# Side-chain replacements in a nanobody against an unannotated freshwater metagenome protein

The target is an unannotated protein from a freshwater metagenome, possibly a single domain of it.

Target sequence: MLRDDADALDQLAETEFAAHEPLSLEIARLEKLPKAIRTRVLRLAIYAAGAPTGSLGADHITPIEAFITDWSGQGPSDLPGGVRVSRISGRLSLSR

Starting nanobody, numbered sequentially like the target: EVQLVESGGGLVQAGGSLRLSCVASGIIISLHAFAWYRQPPGNERDWVATISRGSTNYADSVKGRFTVSRDNAKNTLYLQMNSLEPEDTATYYCWDITSNIWGQGTLVTVSS

The predicted pose of the binder on its target:
Amino acid sequence: MLRDDADALDQLAETEFAAHEPLSLEIARLEKLPKAIRTRVLRLAIYAAGAPTGSLGADHITPIEAFITDWSGQGPSDLPGGVRVSRISGRLSLSR
Amino acid sequence: EVQLVESGGGLVQAGGSLRLSCVASGIIISLHAFAWYRQPPGNERDWVATISRGSTNYADSVKGRFTVSRDNAKNTLYLQMNSLEPEDTATYYCWDITSNIWGQGTLVTVSS
Repeated sequence: MLRDDADALDQLAETEFAAHEPLSLEIARLEKLPKAIRTRVLRLAIYAAGAPTGSLGADHITPIEAFITDWSGQGPSDLPGGVRVSRISGRLSLSR
Repeated sequence: EVQLVESGGGLVQAGGSLRLSCVASGIIISLHAFAWYRQPPGNERDWVATISRGSTNYADSVKGRFTVSRDNAKNTLYLQMNSLEPEDTATYYCWDITSNIWGQGTLVTVSS
């Protein structure tokens, strides 16, 4: 992935994130996003909830994305920094 | 080194106004997205407002009373708070979303 492409994806993700309530993201809206944008928005939301910079790897993001793309009623996911993510009433809810 | 410094907090009576500032260094604010958060005493941080390129968004509890803006020449982000209520009492933080850097906060106390 070229540097110009990564910058554009980052900017698109920030714009999408800014349109959400940061700790309560609408699943239907996230579901329609390209994966590259969706995963970036998820990282931003987790940081907004208080996760430390640099603490998130793919093994943290994959279960959260499954709340959107492979939903089967999973329980909450616990993340670095004491951040907890769950799917409630069509929204992705983040808390500490 | 990226640094954000909030100021403008203080004691104000209900119905009053305050303007908070967040002065950035180490970055150019026009290239970043920012948010304001607040932490009421003894509670968790609450989202207040977000400003990105081309859009702003506000929590329902502050919509119509608070306005976020920026002055690129001064590399400064602002939060104009009008019609303040006691429940607006909190430490207010600016957050550089792009770099994931938080300011130190400025205390706002609204008395009845």

All structures and binding changes are computed from predicted interfaces, and none is measured.

## Design 1: p.Gly54Leu

Gly54, in the nanobody's CDR2, has no consistent contact with the target. For p.Gly54Leu, we would expect binding on par with the starting design's. Leu54 rests against target Thr15, but this contact apparently adds little. The starting design remains the current lead.

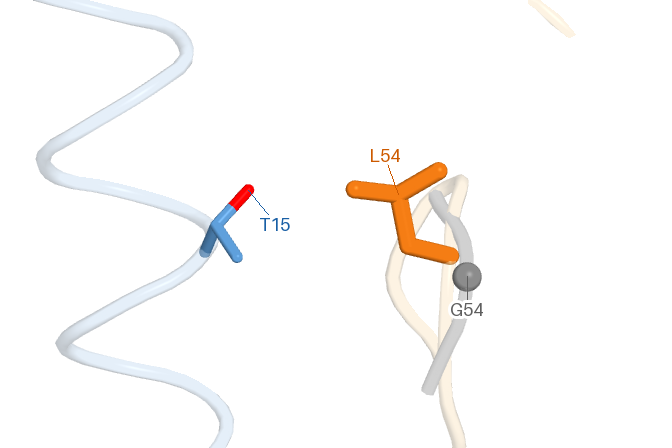
p.Gly54Leu near target Thr15, with the old side chain gray, the new one orange and target residues blue. Dashes in these pictures mark polar contacts in a single prediction; the text goes by what most predictions agree on, which may be fewer bonds.

## Design 2: p.Ile97Lys

Ile97, in CDR3, lies against target Phe17 and Leu44. p.Ile97Lys is likely a major setback and is not kept. The complex cannot be modelled reliably, plausibly because a charged amine is costly to bury against these hydrophobic side chains.

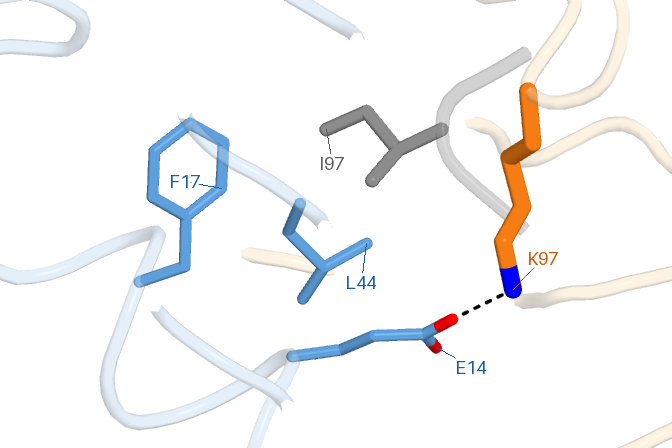
p.Ile97Lys with target Glu14, Phe17 and Leu44.

## Design 3: p.Thr50Asp/p.Ser52Asp/p.Asn100Leu

In CDR2, Thr50 contacts target Ala18, and Ser52 grazes Glu14, Thr15 and Ala18. In CDR3, Asn100 contacts target Tyr47 and hydrogen-bonds to Thr53. The variant's predicted affinity falls sharply, and it is discarded. No dependable binding mode emerges. Two carboxylates near target Glu14 and the removal of a hydrogen-bonding amide could each contribute.

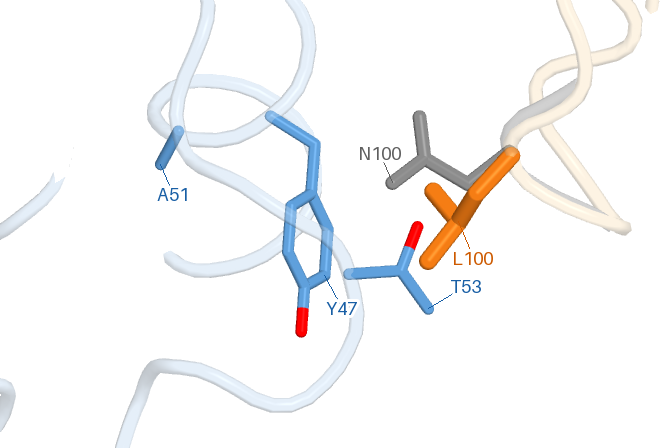
p.Asn100Leu laid onto the earlier design's pose, with target Tyr47, Ala51 and Thr53.

## Design 4: p.Arg53Ile/p.Ser55Ala/p.Ile97Gln

Arg53 in CDR2 contacts and hydrogen-bonds to target Gln11, Ser55 brushes Ala18, and Ile97 meets Phe17 and Leu44. We would expect this variant to bind more weakly than the current lead, which stands.

Ile53 still touches Gln11 but cannot form the hydrogen bond, Ala55 has no persistent partner, and Gln97 brings a polar amide to the same hydrophobic pair. Nanobody Asn57 also loses its bond to the target Ala19 backbone, and Thr98 its packing against Glu14. The cost may be shared among these changes.

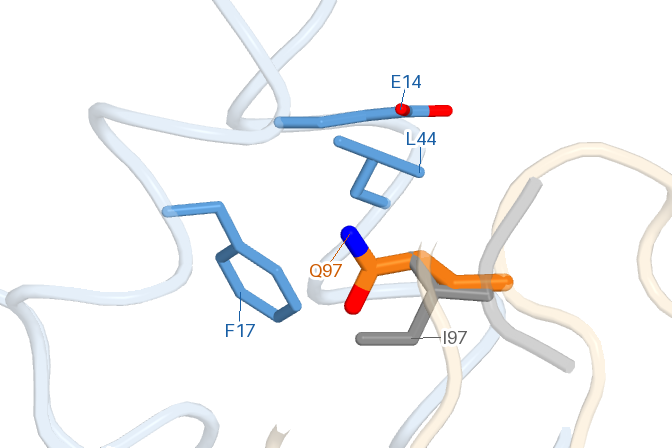
p.Ile97Gln with target Glu14, Phe17 and Leu44.

## Design 5: p.Ala33Ile

Ala33, in CDR1, touches only target Glu14. p.Ala33Ile is likely a large improvement and becomes the current lead.

Ile33 keeps Glu14 and extends to Phe17 and Leu44, probably covering hydrophobic surface that a methyl group cannot reach. The nanobody also shifts. Its Arg53 exchanges the hydrogen bond to target Gln11 for a salt bridge with Glu14, framework Trp47 gains His20, and Trp95 moves from Phe17 to Pro22. Asn57 gives up its bond to the target Ala18 backbone. The benefit may reflect this rearrangement as well as the direct packing.

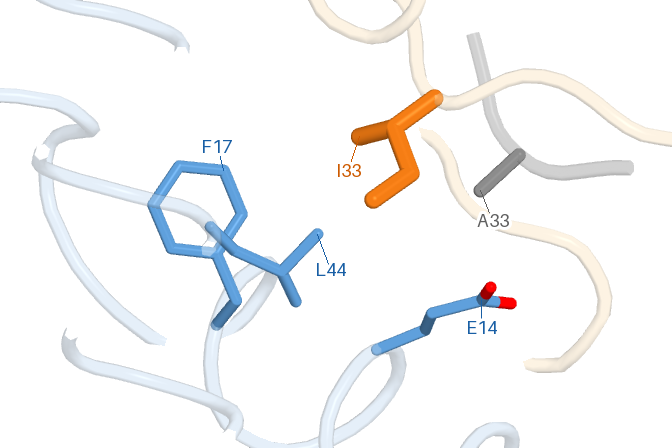
p.Ala33Ile with target Glu14, Phe17 and Leu44.

## Design 6: p.Ile33Tyr/p.Arg53Lys

Ile33 spans target Glu14, Phe17 and Leu44, while Arg53 contacts Gln11 and pairs with Glu14. Predicted affinity decreases greatly, so neither replacement is kept. Tyr33 contacts and hydrogen-bonds to Glu14 but leaves Phe17 and Leu44. Lys53 preserves the salt bridge without touching Gln11. Polar bonds to Glu14 seem unable to make up for the lost packing.

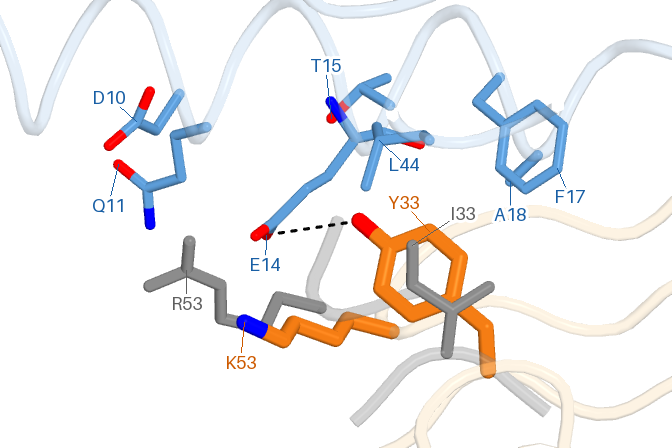
p.Ile33Tyr/p.Arg53Lys with target Gln11, Glu14, Phe17 and Leu44.

## Design 7: p.Ser52Asp

Ser52 lies at the fringe of target Glu14, Thr15 and Ala18. For p.Ser52Asp, we would expect weaker binding, and the current lead is retained. Asp52 settles against Ala18, but its negative charge sits near Glu14, and repulsion probably outweighs the added contact.

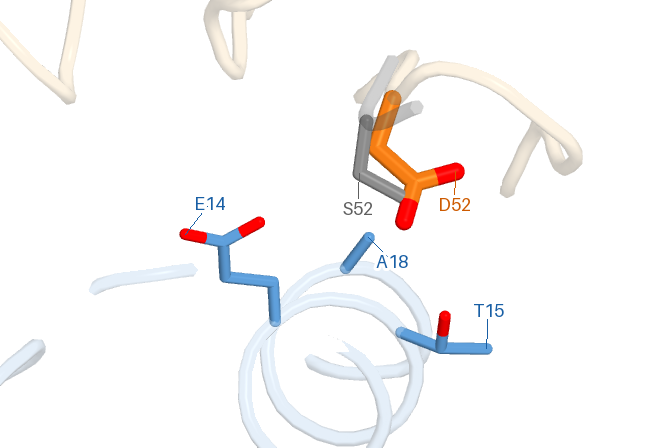
p.Ser52Asp with target Glu14, Thr15 and Ala18.

## Design 8: p.Ile33Gly/p.Arg53Tyr/p.Ser55Gly

Ile33 covers target Glu14, Phe17 and Leu44, Arg53 engages Gln11 and Glu14, and Ser55 skims Thr15 and Ala18. The combination is likely a severe setback and is dropped.

Gly33 offers only a backbone hydrogen bond to Glu14, Tyr53 keeps Gln11 without the salt bridge, and Gly55 has no stable contact. As the pose moves, nanobody Trp95 gains target Phe17 and Tyr47, Trp47 leaves His20, and Asn57 switches from Ala19 to the Ala18 backbone. Removing both the hydrophobic side chain and the charge pair plausibly undoes the fit reached in design 5.

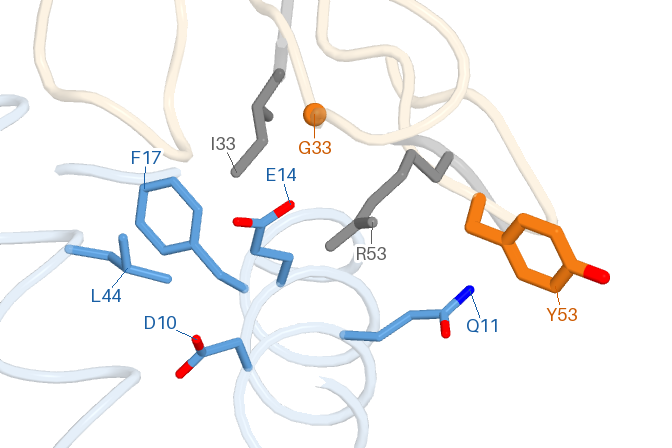
p.Ile33Gly/p.Arg53Tyr with target Gln11, Glu14, Phe17 and Leu44.

## Design 9: p.Ile33Asn/p.Arg53Gly/p.Asn57Ala

Ile33 contacts target Glu14, Phe17 and Leu44, and Arg53 contacts Gln11 and Glu14. Asn57, in CDR2, touches target Ala19 and bonds to its backbone. Computed affinity drops steeply, leaving the current lead unchanged. The prediction yields no trustworthy complex. Hydrophobic packing, a salt bridge and a hydrogen bond are all put at risk together, so no single cause can be assigned.

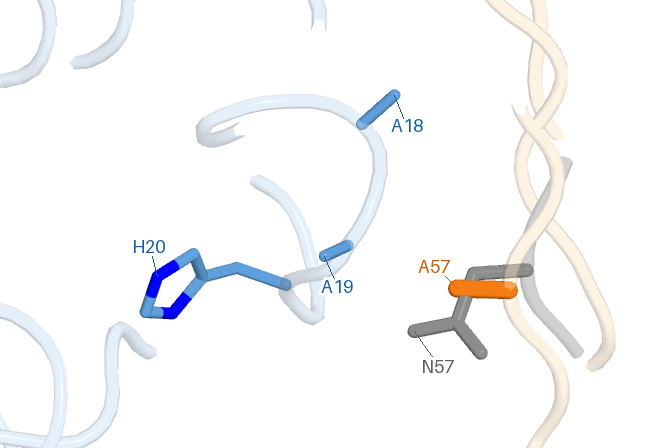
p.Asn57Ala with target Ala18, Ala19 and His20.

## Design 10: p.Ser55Asp/p.Ile97Val

Ser55 lightly touches target Thr15 and Ala18, and Ile97 now sits among Phe17, Pro22 and Ala48. We would expect weaker binding than the current lead's, and the pair is set aside. Val97, one carbon shorter, retains only Phe17, while Asp55 just reaches Thr15. An underfilled hydrophobic site is a plausible cause, though the added negative charge may also matter.

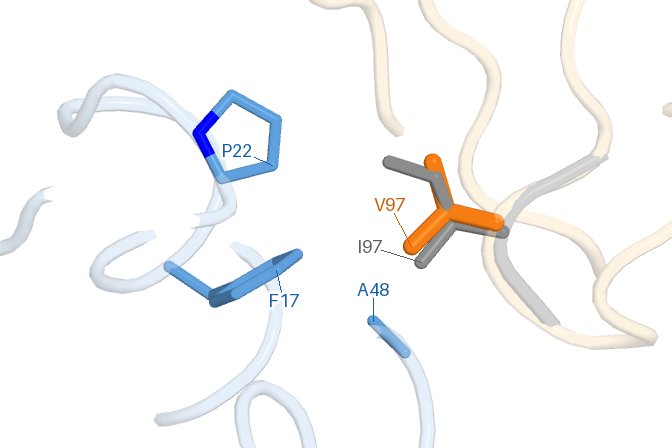
p.Ile97Val with target Phe17, Pro22 and Ala48.

## Design 11: p.Gly54Leu/p.Asn57Gly

Gly54 has no regular partner, whereas Asn57 contacts target Ala19 and hydrogen-bonds to its backbone. The pair is likely an improvement, and both replacements enter the current lead.

Leu54 now meets target Gln11, Gly57 only grazes Ala18 and Ala19, and nanobody Ser55 gains packing against Thr15. Glycine may let CDR2 settle more comfortably along the target helix. Leu54 alone made little predicted difference in design 1, but that design lacked Ile33, so the credit here cannot be divided.

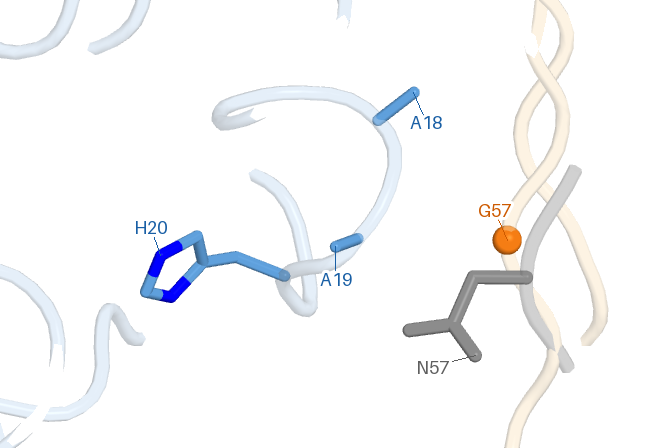
p.Asn57Gly with target Ala18, Ala19 and His20.

## Design 12: p.Ser52Lys/p.Ile97Arg

Ser52 now rests against target Glu14, and Ile97 against Phe17, Pro22 and Ala48. Predicted affinity decreases markedly, and the variant is not pursued. Its position on the target is uncertain. Arg97 would put a charge into a nonpolar site, echoing design 2, and Lys52 may be too long for its surroundings.

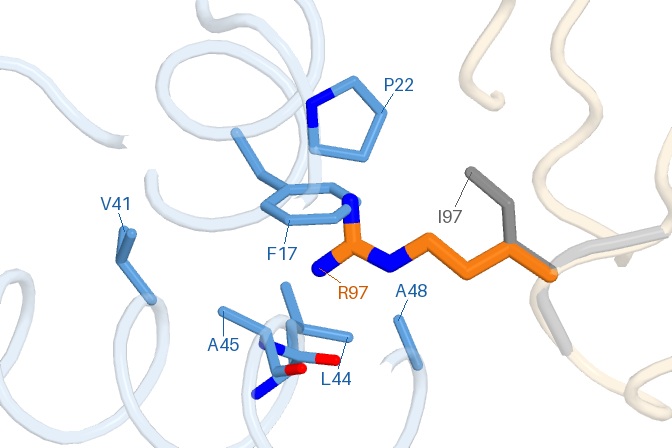
p.Ile97Arg laid onto the earlier design's pose, with target Phe17, Pro22, Leu44 and Ala48.

## Design 13: p.Ser55Tyr/p.Ile97Asn

Ser55 contacts target Thr15, and Ile97 contacts Phe17, Pro22 and Ala48. We would expect much weaker binding, so the current lead stays. No reliable arrangement is found. Asn97 probably matches the hydrophobic site poorly, and a bulky ring at position 55 could also crowd the helix.

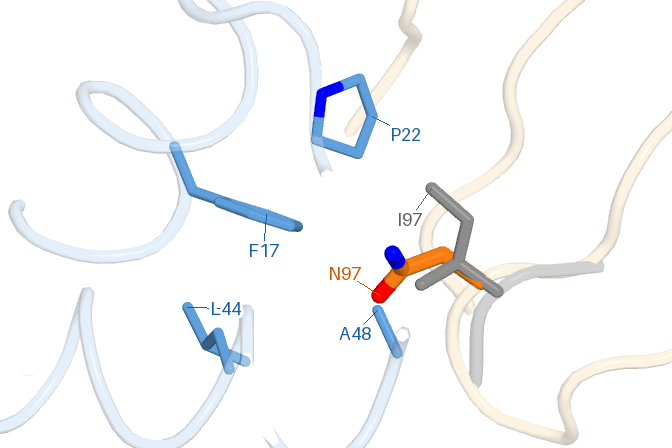
p.Ile97Asn with target Phe17, Pro22, Leu44 and Ala48.

## Design 14: p.Ser52Arg/p.Ser55Ala/p.Gly57Glu

Ser52 touches target Glu14, Ser55 touches Thr15, and Gly57 brushes Ala18 and Ala19. These replacements are likely a large setback and are not carried forward. The model cannot place the nanobody with confidence. Two long, charged side chains replace small residues close to the helix, which suggests crowding.

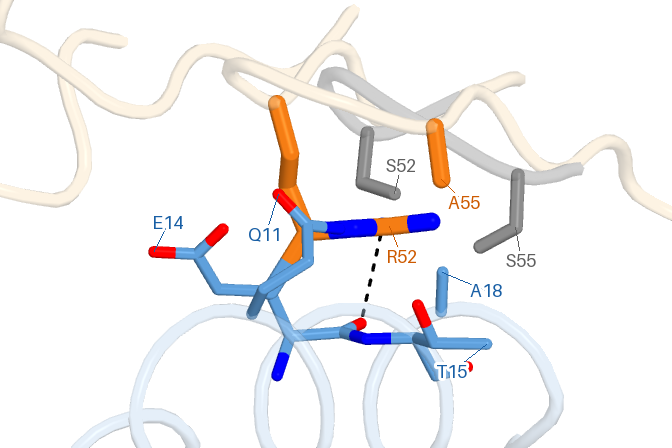
p.Ser52Arg/p.Ser55Ala with target Gln11, Glu14, Thr15 and Ala18.

## Design 15: p.Ser55Thr/p.Trp95Tyr

Ser55 lies against target Thr15, and Trp95 in CDR3 covers Pro22, Leu23 and Ala48. Modelled affinity falls substantially, and the current lead is kept. Thr55 preserves the Thr15 contact, whereas Tyr95 trades the broad packing for a hydrogen bond to the Ala48 backbone. Loss of the large indole surface is the likelier cause, although it is not tested alone.

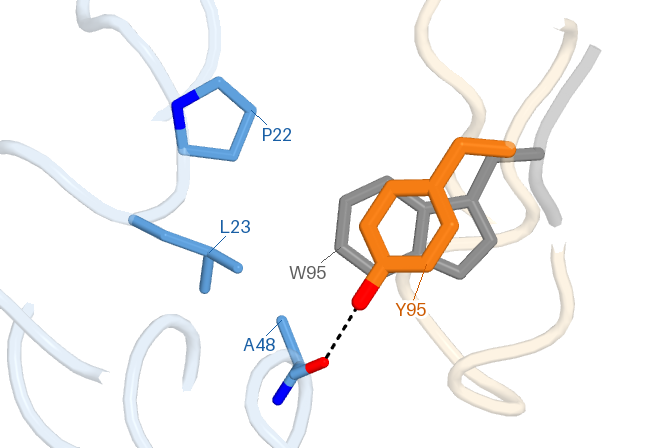
p.Trp95Tyr with target Pro22, Leu23 and Ala48.

## Design 16: p.Ser52Lys/p.Ser55Ala/p.Asn100Ser

Ser52 and Ser55 contact target Glu14 and Thr15, respectively, and Asn100 now only skims Ala48 and Gly50. We would expect far weaker binding than the current lead's, and the variant is rejected.

Lys52 contacts Glu14 and forms a salt bridge with it, Ala55 keeps Thr15, and Ser100 has no lasting contact. Elsewhere, nanobody Ile33 loses target Glu14, Tyr37 loses Pro22, and Leu54 loses Gln11. The new charge pair may come at the expense of close packing across the interface.

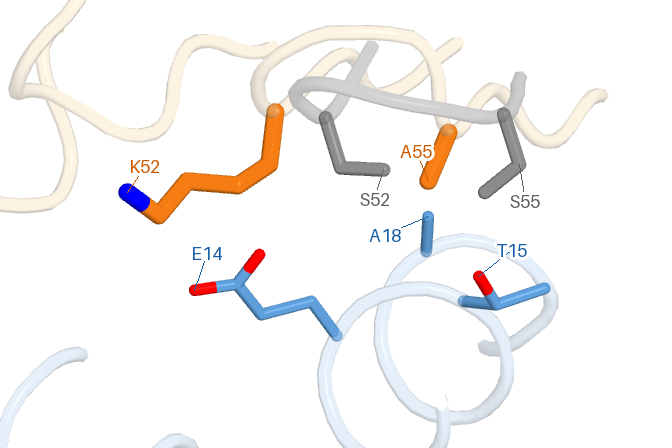
p.Ser52Lys/p.Ser55Ala with target Glu14, Thr15 and Ala18.

## Design 17: p.Ser52Ala

Ser52 sits against target Glu14. p.Ser52Ala is likely neutral, and the current lead retains serine. Ala52 makes only glancing contact with Glu14 and Ala18. The hydroxyl thus seems dispensable, provided the residue stays small and uncharged.

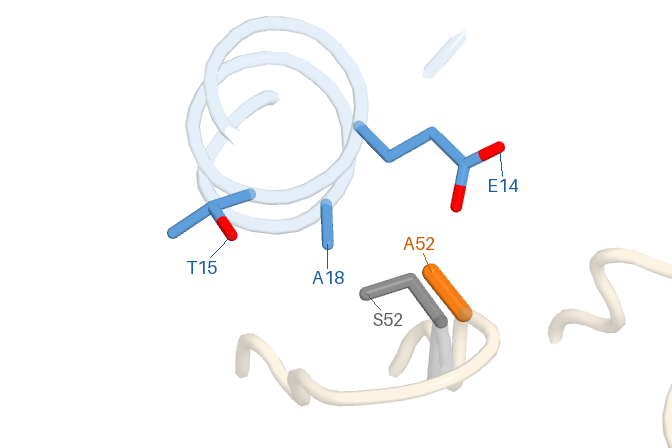
p.Ser52Ala with target Glu14, Thr15 and Ala18.

## Design 18: p.Leu31Asn/p.Phe34Leu/p.Ser55Gly

Leu31 and Phe34, in CDR1, make no consistent target contact, while Ser55 touches target Thr15. The variant's predicted affinity increases, and it becomes the current lead.

Asn31 and Leu34 also remain without partners, and Gly55 just brushes Thr15 and Ala18. Nanobody Gly57 gains a backbone-to-backbone hydrogen bond with target Ala18, Ile33 regains Leu44, and Leu54 leaves Gln11. The effect appears indirect, perhaps through a reshaping of CDR1 or CDR2, and cannot be traced to one replacement.

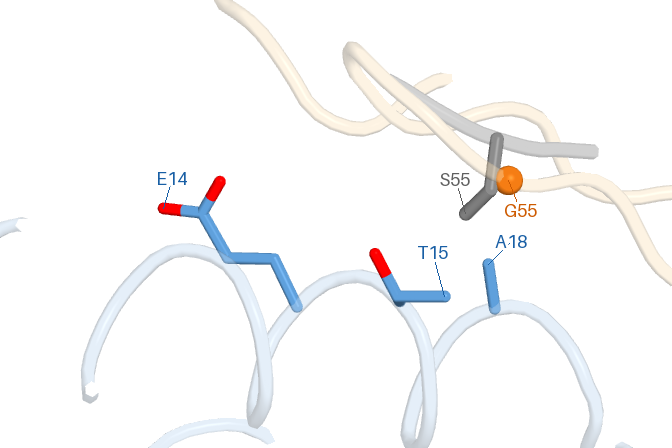
p.Ser55Gly with target Glu14, Thr15 and Ala18.

## The final design and what the predictions favor

Design 18 is the best overall, with a confidently modelled interface and much stronger predicted binding than the starting nanobody. It carries p.Leu31Asn/p.Ala33Ile/p.Phe34Leu/p.Gly54Leu/p.Ser55Gly/p.Asn57Gly.

Final sequence: EVQLVESGGGLVQAGGSLRLSCVASGIIISNHILAWYRQPPGNERDWVATISRLGTGYADSVKGRFTVSRDNAKNTLYLQMNSLEPEDTATYYCWDITSNIWGQGTLVTVSS

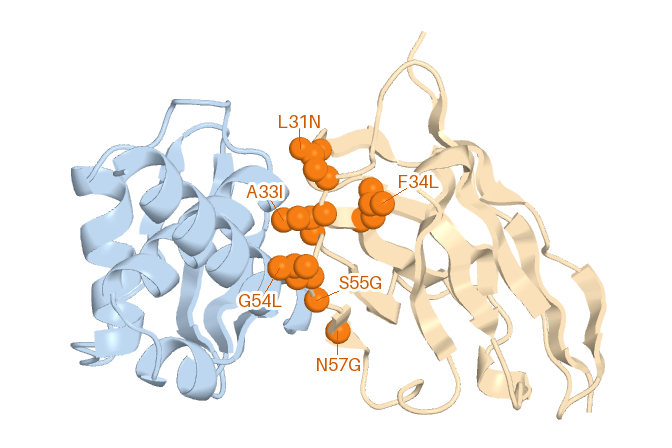
The final complex, with the target pale blue, the nanobody pale orange and side chains that differ from the start as orange spheres.

The predictions favor hydrophobic coverage of target Phe17, Pro22, Leu23, Leu44 and Ala48. Isoleucine suits nanobody positions 33 and 97, and Ile33 gives the only predicted gain isolated to one replacement. Trp95 supplies a broad aromatic surface, and framework Tyr37 and Trp47 pack against the target's His20–Pro22 loop.

Along the neighboring target helix, the predictions favor nanobody Arg53 pairing with Glu14 and contacting Gln11, Thr50 against Ala18, and serine or alanine at position 52. Glycines at 55 and 57 accompany predicted gains, with Gly57 bonding to the target Ala18 backbone, though neither is tested alone.

The predictions disfavor charged, polar or shorter side chains at position 97, polar residues or glycine at 33, tyrosine at 95, and either charge at 52, although much of this evidence comes from combined replacements. Above all, they argue against giving up hydrophobic packing to gain a hydrogen bond or salt bridge.